Designing a minibinder against a YgaB family protein

The target is a YgaB family protein from Bacillus alveayuensis, or possibly one domain of it.

Target sequence: MQSRFDQLVREQLATMEKLLFIQGEMERCQQLQTLLQDDEMIQEVESQISEMRQQLHNIQKTFERQTEEVIKTYQLEHI

The site is a helical surface that mixes hydrophobic and charged side chains. A 94-residue minibinder lies against it, mainly using its first and third helices.

Starting design: MLKRFKKLIKKEIKKVAKKYGLSPAVEEEFQKKASEIIEEGEKLLAEAEGDEEKQEEIKRELFKALAGLFKELAEEIVKEKKKRKKKKKKKKKR

Structure prediction before any mutation:
């Protein structure tokens, strides 16, 4: 049977995966943007980067909450 | 390659250390461990460029190592908390 702590650690791990993925996607789009000369394409990529920044912010907040829950749950299970 | 991710992980360690009152020396130990884990991941990912399957495996091991580090951080917090509780209990039990 999986403990509450083990579940929270797996969720934290999944969130780290999302963080790295979005950061990587954003970096690729930023690199692509430096090579573009078409104003419409530049604007489209900037819009995608903006959306990824918002996703990253939200995922970062989730990671912070999960880290706190991992610590608090460990404390409760090891008093 | 993992520059922003590394910064985010190190920021979270700092935040936790401040919140739970860990000494600067203890925080630095965890910051060093986090840096070593992520830098090793950066090296392995660069060596596996073009091999998607191997890169995914390296990422999974990276996340597993970091999750383990946060577990160690929680263990340190509990150890310090128990130490403080024993100190208070001895003082009252006289």
């Amino acid at each position: 049977m999986q403990s509450r702590f083990d579940q929270l650690v797996r969720e934290q791990l999944a969130t780290m995966e999302k963080l790295l993925f979005i950061q990587g996607e954003m970096e690729r789009c930023q690199q692509l943007q430096t090579l573009l000369q078409d104003d419409e394409m530049i604007q489209e990529v900037e819009s995608q980067i903006s959306e990824m920044r918002q996703q990253l912010h939200n995922i970062q907040k989730t990671f912070e909450r999960q880290t706190e829950e991992v610590i608090k749950t460990y404390q409760l299970e090891h008093i | 390659m993992l520059k922003r991710f590394k910064k985010l992980i190190k920021k979270e360690i700092k935040k936790v250390a401040k919140k739970y009152g860990l000494s600067p020396a203890v925080e630095e130990e965890f910051q060093k461990k986090a840096s070593e884990i992520i830098e090793e991941g950066e090296k392995l990912l660069a060596e596996a460029e073009g091999d998607e399957e191997k890169q995914e495996e390296i990422k999974r091991e990276l996340f597993k190592a970091l999750a383990g580090l946060f577990k160690e951080l929680a263990e340190e917090i509990v150890k310090e908390k128990k130490k403080r509780k024993k100190k208070k209990k001895k003082k009252k039990k006289r």

All structures and binding effects described here are computed, and none has been measured. Each mutant is made from, and compared with, the best design so far, called the working design. Target residues are always labelled as such; all others belong to the binder.

1. The edit R4->K changes an arginine in the first helix that packs against target M26. It is predicted to be neutral, and the starting design stays. Lysine keeps the positive charge but only grazes target Q23, E27 and Q30, so the methionine contact seems to be worth little.

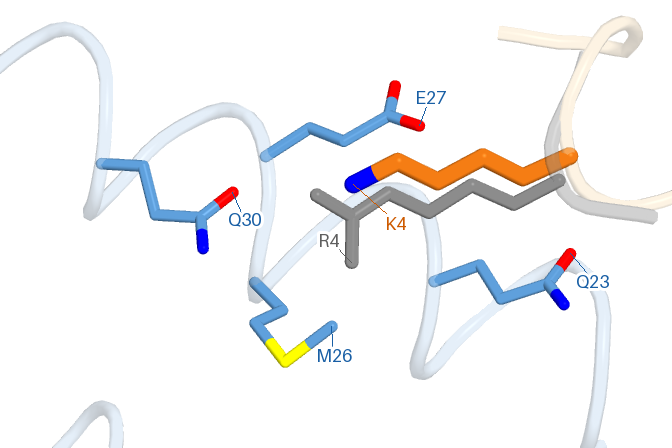
R4->K near target Q23, M26, E27 and Q30, with the old side chain gray, the new one orange and target residues blue. In every panel, a dashed line is a polar contact in that particular model; only those that persist from model to model count as bonds in the text.

2. This mutant combines R4->S and F5->W. R4 rests on target M26, while F5 packs against target M16 and L20 and has a backbone hydrogen bond to target Q23. Predicted affinity falls sharply, and both edits are dropped. Serine just brushes target Q23. Tryptophan lies on target M16 and L19, without the L20 contact or the hydrogen bond. The larger ring may fit poorly, though the serine could share the blame.

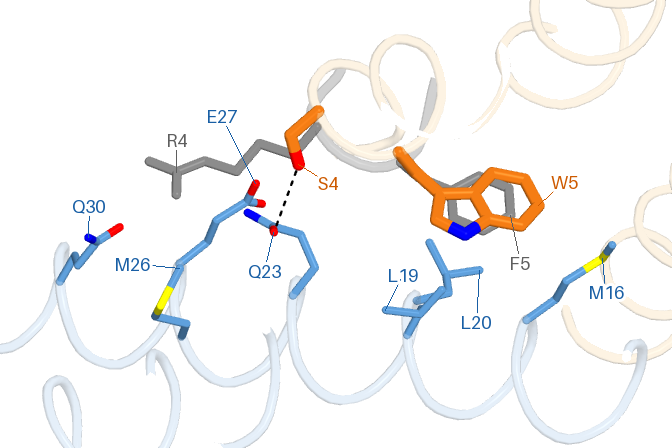
F5->W and R4->S near target M16, L19, L20, Q23 and M26.

3. E12->K reverses a charge in the first helix. The glutamate lies against target F63, E64 and T67, close to the like charge of target E64. Computed binding goes down, so E12 stays. Lysine keeps those neighbors and adds a salt bridge to target E68 and a hydrogen bond to the backbone of target E64, while binder F63 loses target L13. The attractive new contacts do not explain the result; perhaps the long side chain disturbs packing.

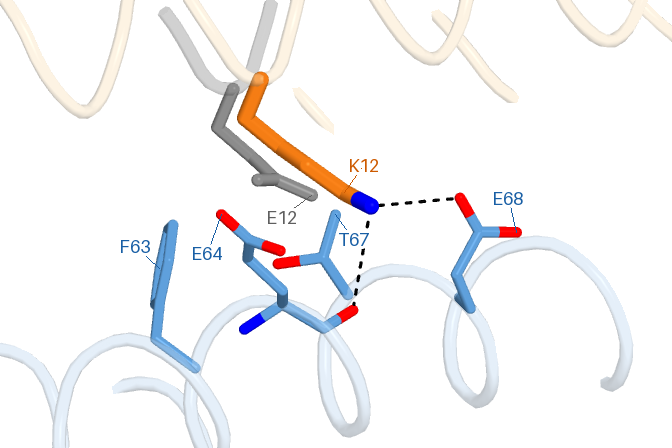
E12->K beside target F63, E64, T67 and E68.

4. L8->E comes with L62->V. L8, in the first helix, packs against target L19, Q60 and F63; L62, in the third, has no lasting target contact. The pair is predicted to be deleterious and is discarded. Glutamate hydrogen-bonds to target Q60 but gives up both hydrophobic partners, and valine stays off the interface. A charge probably suits this oily patch poorly, although an internal effect of V62 cannot be excluded.

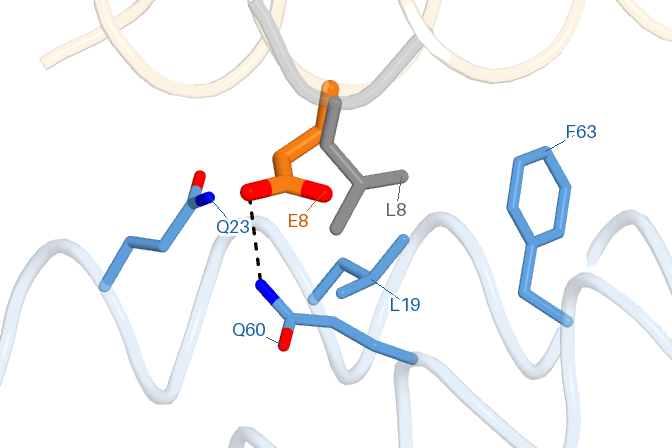
L8->E among target L19, Q23, Q60 and F63.

5. M1->S replaces the N-terminal methionine, which only grazes target E27. Predicted affinity rises, and this mutant becomes the working design. Serine touches the same glutamate just as lightly, so the contacts offer no explanation. A small polar residue may simply suit an exposed chain end.

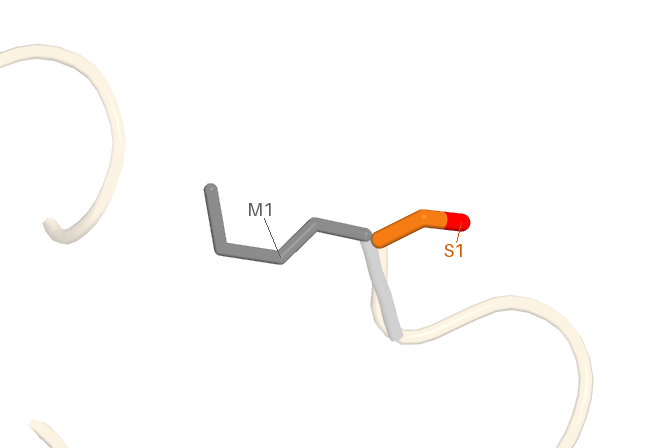
M1->S, with no target residue close enough to be drawn.

6. Y20->H, F63->L and E75->K are made together. Y20, in the first helix, packs against target I71. In the third helix, F63 covers target L13, M16, E17 and L20, and E75 rests on target Y74. Computed binding goes up, and all three edits join the working design. Histidine keeps target I71 and hydrogen-bonds to target E68, leucine keeps all its partners except target L13, and lysine stays on target Y74. K71 also gains a salt bridge to target D6. A more positive binder plausibly suits this acidic target, but no single edit can be credited.

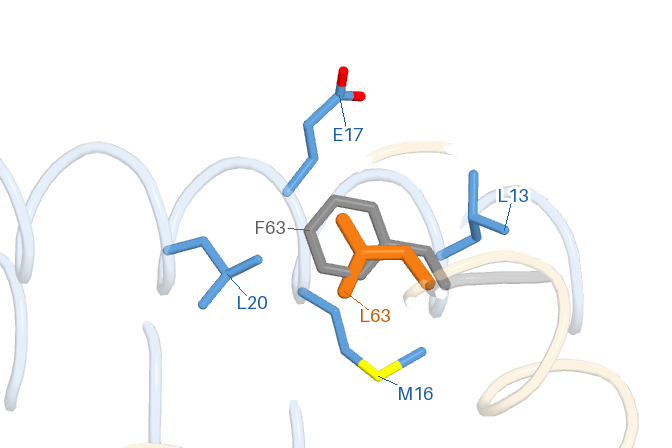
F63->L against target L13, M16, E17 and L20.

7. The edits are E12->Q, at the glutamate touching target F63, E64 and T67, and I77->W, at a third-helix isoleucine on target I71. Predicted affinity falls, and neither is kept. Glutamine holds the same contacts without the charge repulsion, while tryptophan leaves target I71 for Q75. The ring may be too bulky for the isoleucine's place, but the two effects cannot be separated.

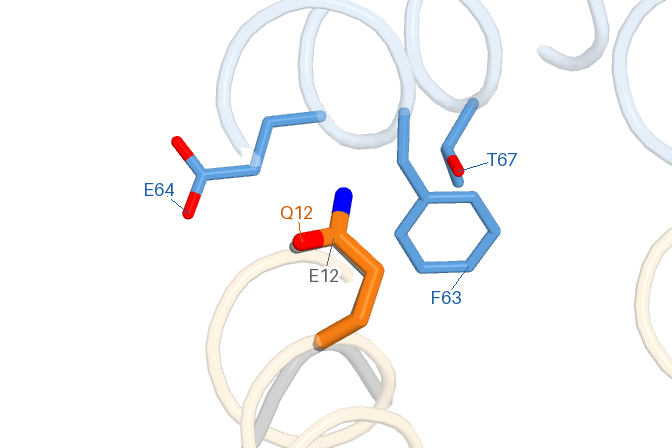
E12->Q beside target F63, E64 and T67.

8. This mutant carries F5->Q, L63->F and K81->Q. F5 packs against target M16 and L20, L63 against target M16, E17 and L20, and K81 lightly meets target Q75. The set is predicted to be strongly deleterious and is rejected. Q5 trades hydrophobic packing for a hydrogen bond to target Q23, and nearby L8 loses target L19 and Q60. F63 regains target L13, and Q81 settles on target Q75. Losing the ring at position 5 is a likely cause, since mutant 2 also replaced it, though neither mutant isolates that position.

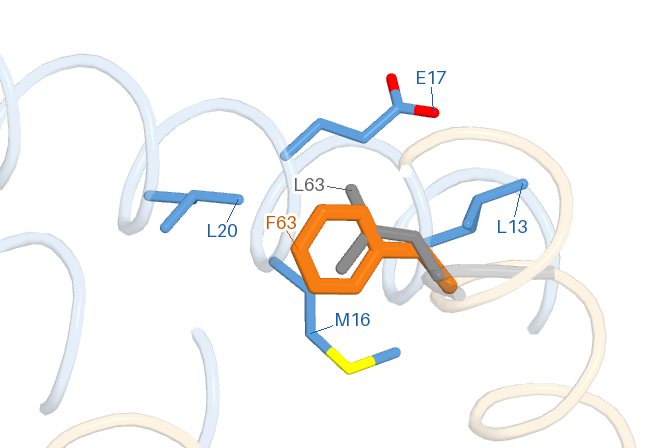
L63->F against target L13, M16, E17 and L20.

9. R4->K returns alongside L8->F. R4 lies on target M26, and L8 on target L19, Q60 and F63. The combination is predicted to be beneficial, and both edits enter the working design. Lysine merely skims target Q23 and Q30, while phenylalanine keeps the leucine's partners. Elsewhere, A74 gains target V70 and K75 gains target F5, while F5, I9 and E12 each give up a partner. Because R4->K alone was neutral on the starting design, F8 probably supplies the gain by filling the hydrophobic patch more fully.

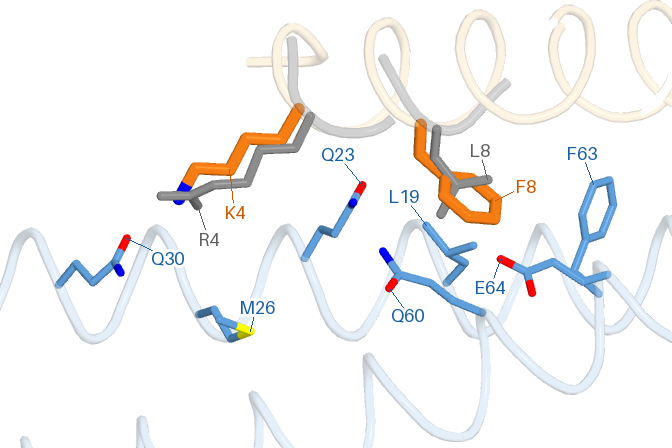
L8->F and R4->K near target L19, Q23, M26, Q60 and F63.

10. V78->A shortens a third-helix side chain that touches target Y74 and Q75. Computed binding hardly moves, and the working design keeps V78. Alanine retains target Y74, and K81 now hydrogen-bonds to target Q75, which may compensate for the lost packing.

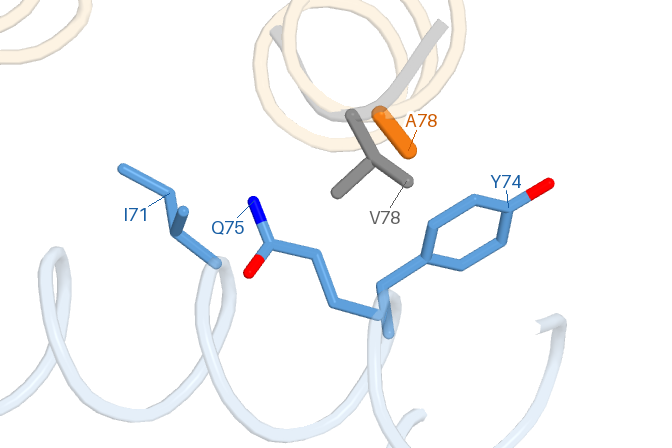
V78->A near target I71, Y74 and Q75.

11. I38->F, E49->K and I77->V are combined. I38, in the second helix, and E49, in a loop, make no sustained target contact; I77 packs against target I71. Predicted affinity is about the same, and none is adopted. F38 and K49 remain off the interface and valine still reaches target I71, which probably explains the lack of effect.

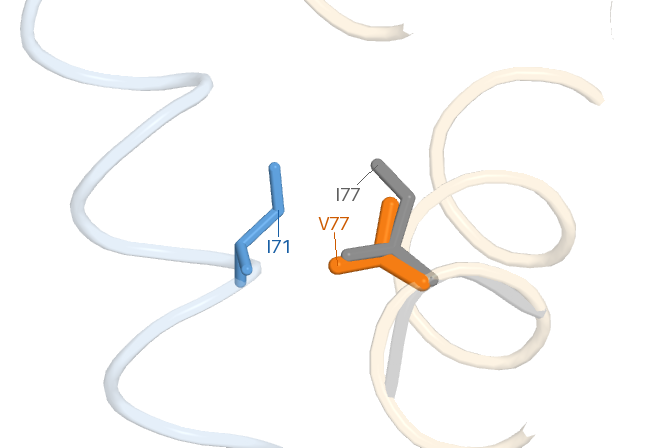
I77->V beside target I71.

12. I77->V and V78->A trim adjacent residues, the first resting on target I71 and the second on target Y74 and Q75. The pair is predicted to be neutral and is not carried forward. Valine holds target I71, alanine touches target Y74 and I79, and K81 again hydrogen-bonds to target Q75. This end of the helix appears to tolerate smaller hydrophobic side chains.

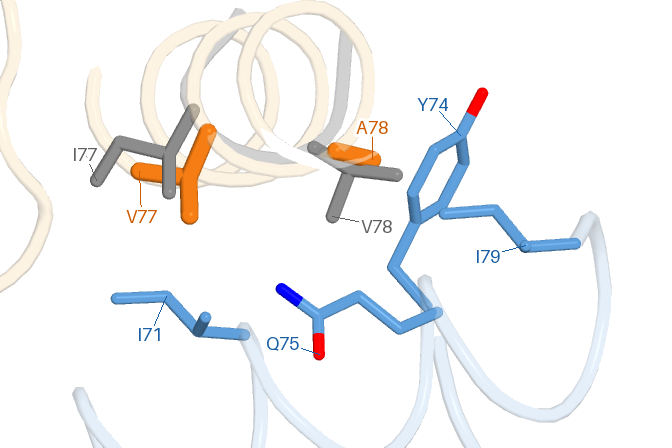
V78->A and I77->V near target I71, Y74, Q75 and I79.

13. F8->L, V16->I and K19->R all lie in the first helix. F8 packs against target L19, Q60 and F63, V16 touches target T67, and K19 forms a salt bridge with target E68. Computed binding goes down, so the working design stands. Leucine keeps the same partners, isoleucine adds target I71, and arginine preserves the salt bridge. The contacts of A74 and K75 gained in mutant 9 disappear. The result fits a preference for phenylalanine at position 8, though the other edits may contribute.

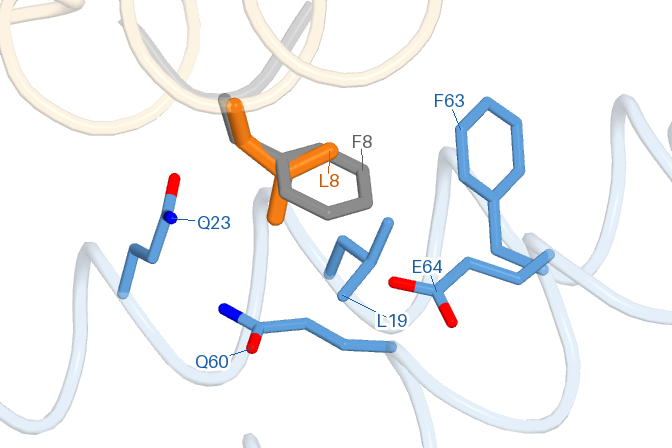
F8->L among target L19, Q23, Q60, F63 and E64.

14. E12->Y puts a ring in place of the glutamate, which now touches target F63 and E64. Predicted affinity falls, and the edit is left behind. Tyrosine adds packing and a hydrogen bond with target T67, but H20 no longer packs on target E68 and A74 loses target V70. As with lysine, a large side chain here may gain local contacts at the expense of the wider fit.

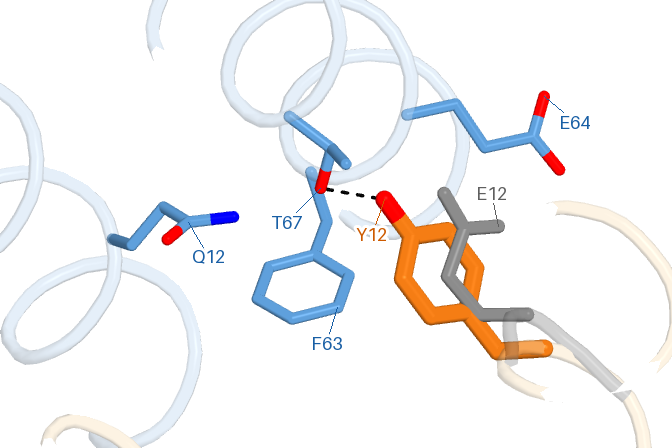
E12->Y near target Q12, F63, E64 and T67.

15. I77->V is tested alone, at the isoleucine lying on target I71. Computed binding is essentially unchanged, and I77 stays. Valine makes the same contact, suggesting that isoleucine's extra carbon adds little.

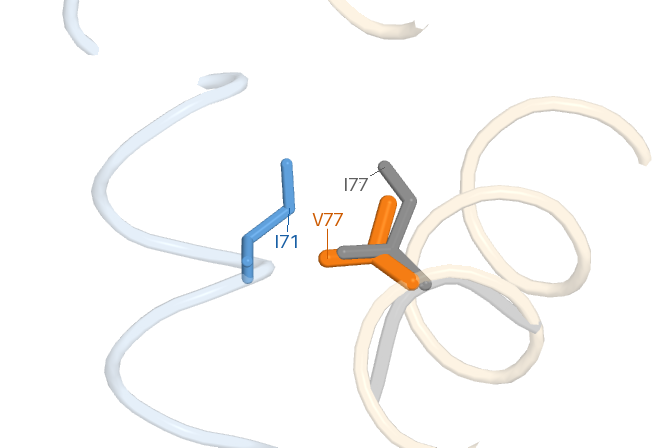
I77->V next to target I71.

16. K64->N accompanies I77->V. K64, in the third helix, packs against target L13, and I77 against target I71. The mutant is predicted to be neutral and is set aside. Valine keeps its partner, while asparagine only brushes target L13. The K64 contact also vanishes in several other neutral mutants, so it is probably marginal.

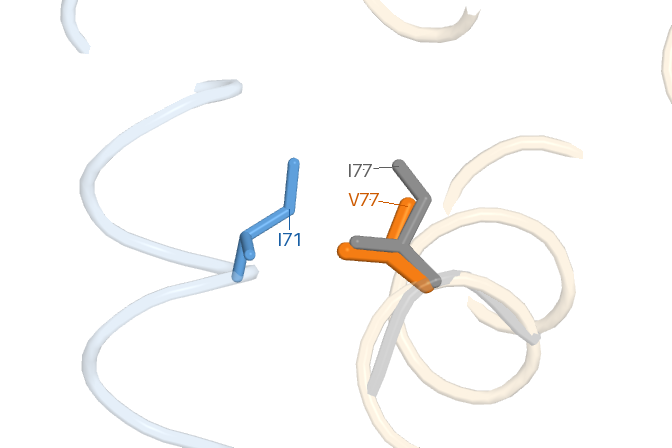
I77->V with target I71.

17. E53->K reverses the charge of a third-helix residue with no persistent target contact. Predicted affinity holds level, and E53 is retained. Lysine makes no steady contact either, so added positive charge seems to offer little this far from the interface.

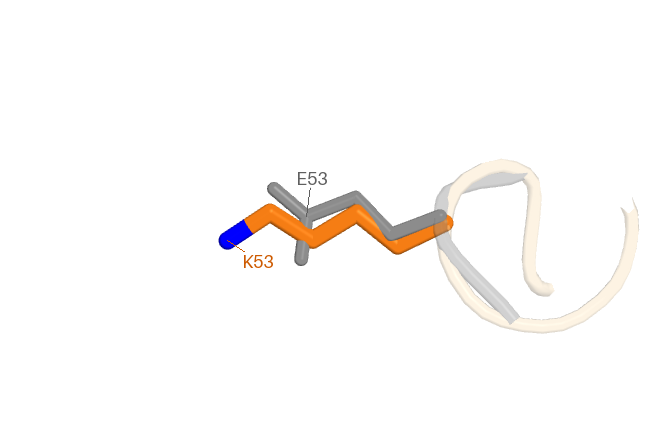
E53->K, with no target residue near enough to be shown.

18. E12->T shortens the side chain that touches target F63 and sits near the like charge of target E64. The edit is predicted to be neutral, leaving the working design as it is. Threonine touches only target F63, while F8 gains target E64 and I9 regains target F63. A small residue apparently fits, but removing the repulsion brings no net gain.

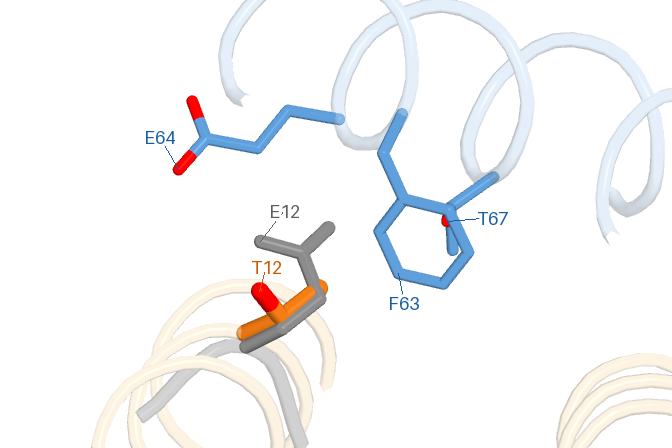
E12->T beside target F63, E64 and T67.

The best design overall is mutant 9, which carries M1->S, R4->K, L8->F, Y20->H, F63->L and E75->K. Its predicted binding is far better than that of the starting design, and its interface is modelled with confidence.

Final design: SLKKFKKFIKKEIKKVAKKHGLSPAVEEEFQKKASEIIEEGEKLLAEAEGDEEKQEEIKRELLKALAGLFKELAKEIVKEKKKRKKKKKKKKKR

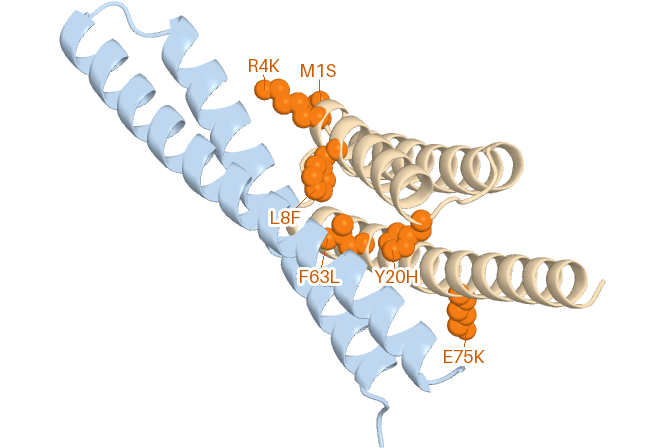
The whole final complex, with the target pale blue, the binder pale orange and side chains that differ from the start as orange spheres.

For this target, the predictions favor a hydrophobic center: phenylalanine at position 5 on target L19 and L20, and another at position 8 on target L19, Q60 and F63. From the third helix, L63 and L66 cover target M16, F70 meets target F63 and T67, and A74 meets target V70 and I71, though positions 66, 70 and 74 were never varied. Positive and polar residues line the edges, with K15 paired to target E64, K19 and H20 to target E68, K71 to target D6, and K75 resting on target Y74. Serine is preferred to methionine at position 1. Position 12 accepts glutamate or threonine, position 77 isoleucine or valine, and position 78 valine or alanine.

The predictions argue against lysine or tyrosine at position 12. Less directly, since these edits came with others, they disfavor tryptophan or glutamine at position 5, glutamate at position 8 and tryptophan at position 77. A new hydrogen bond or salt bridge is not expected to help if it costs hydrophobic packing.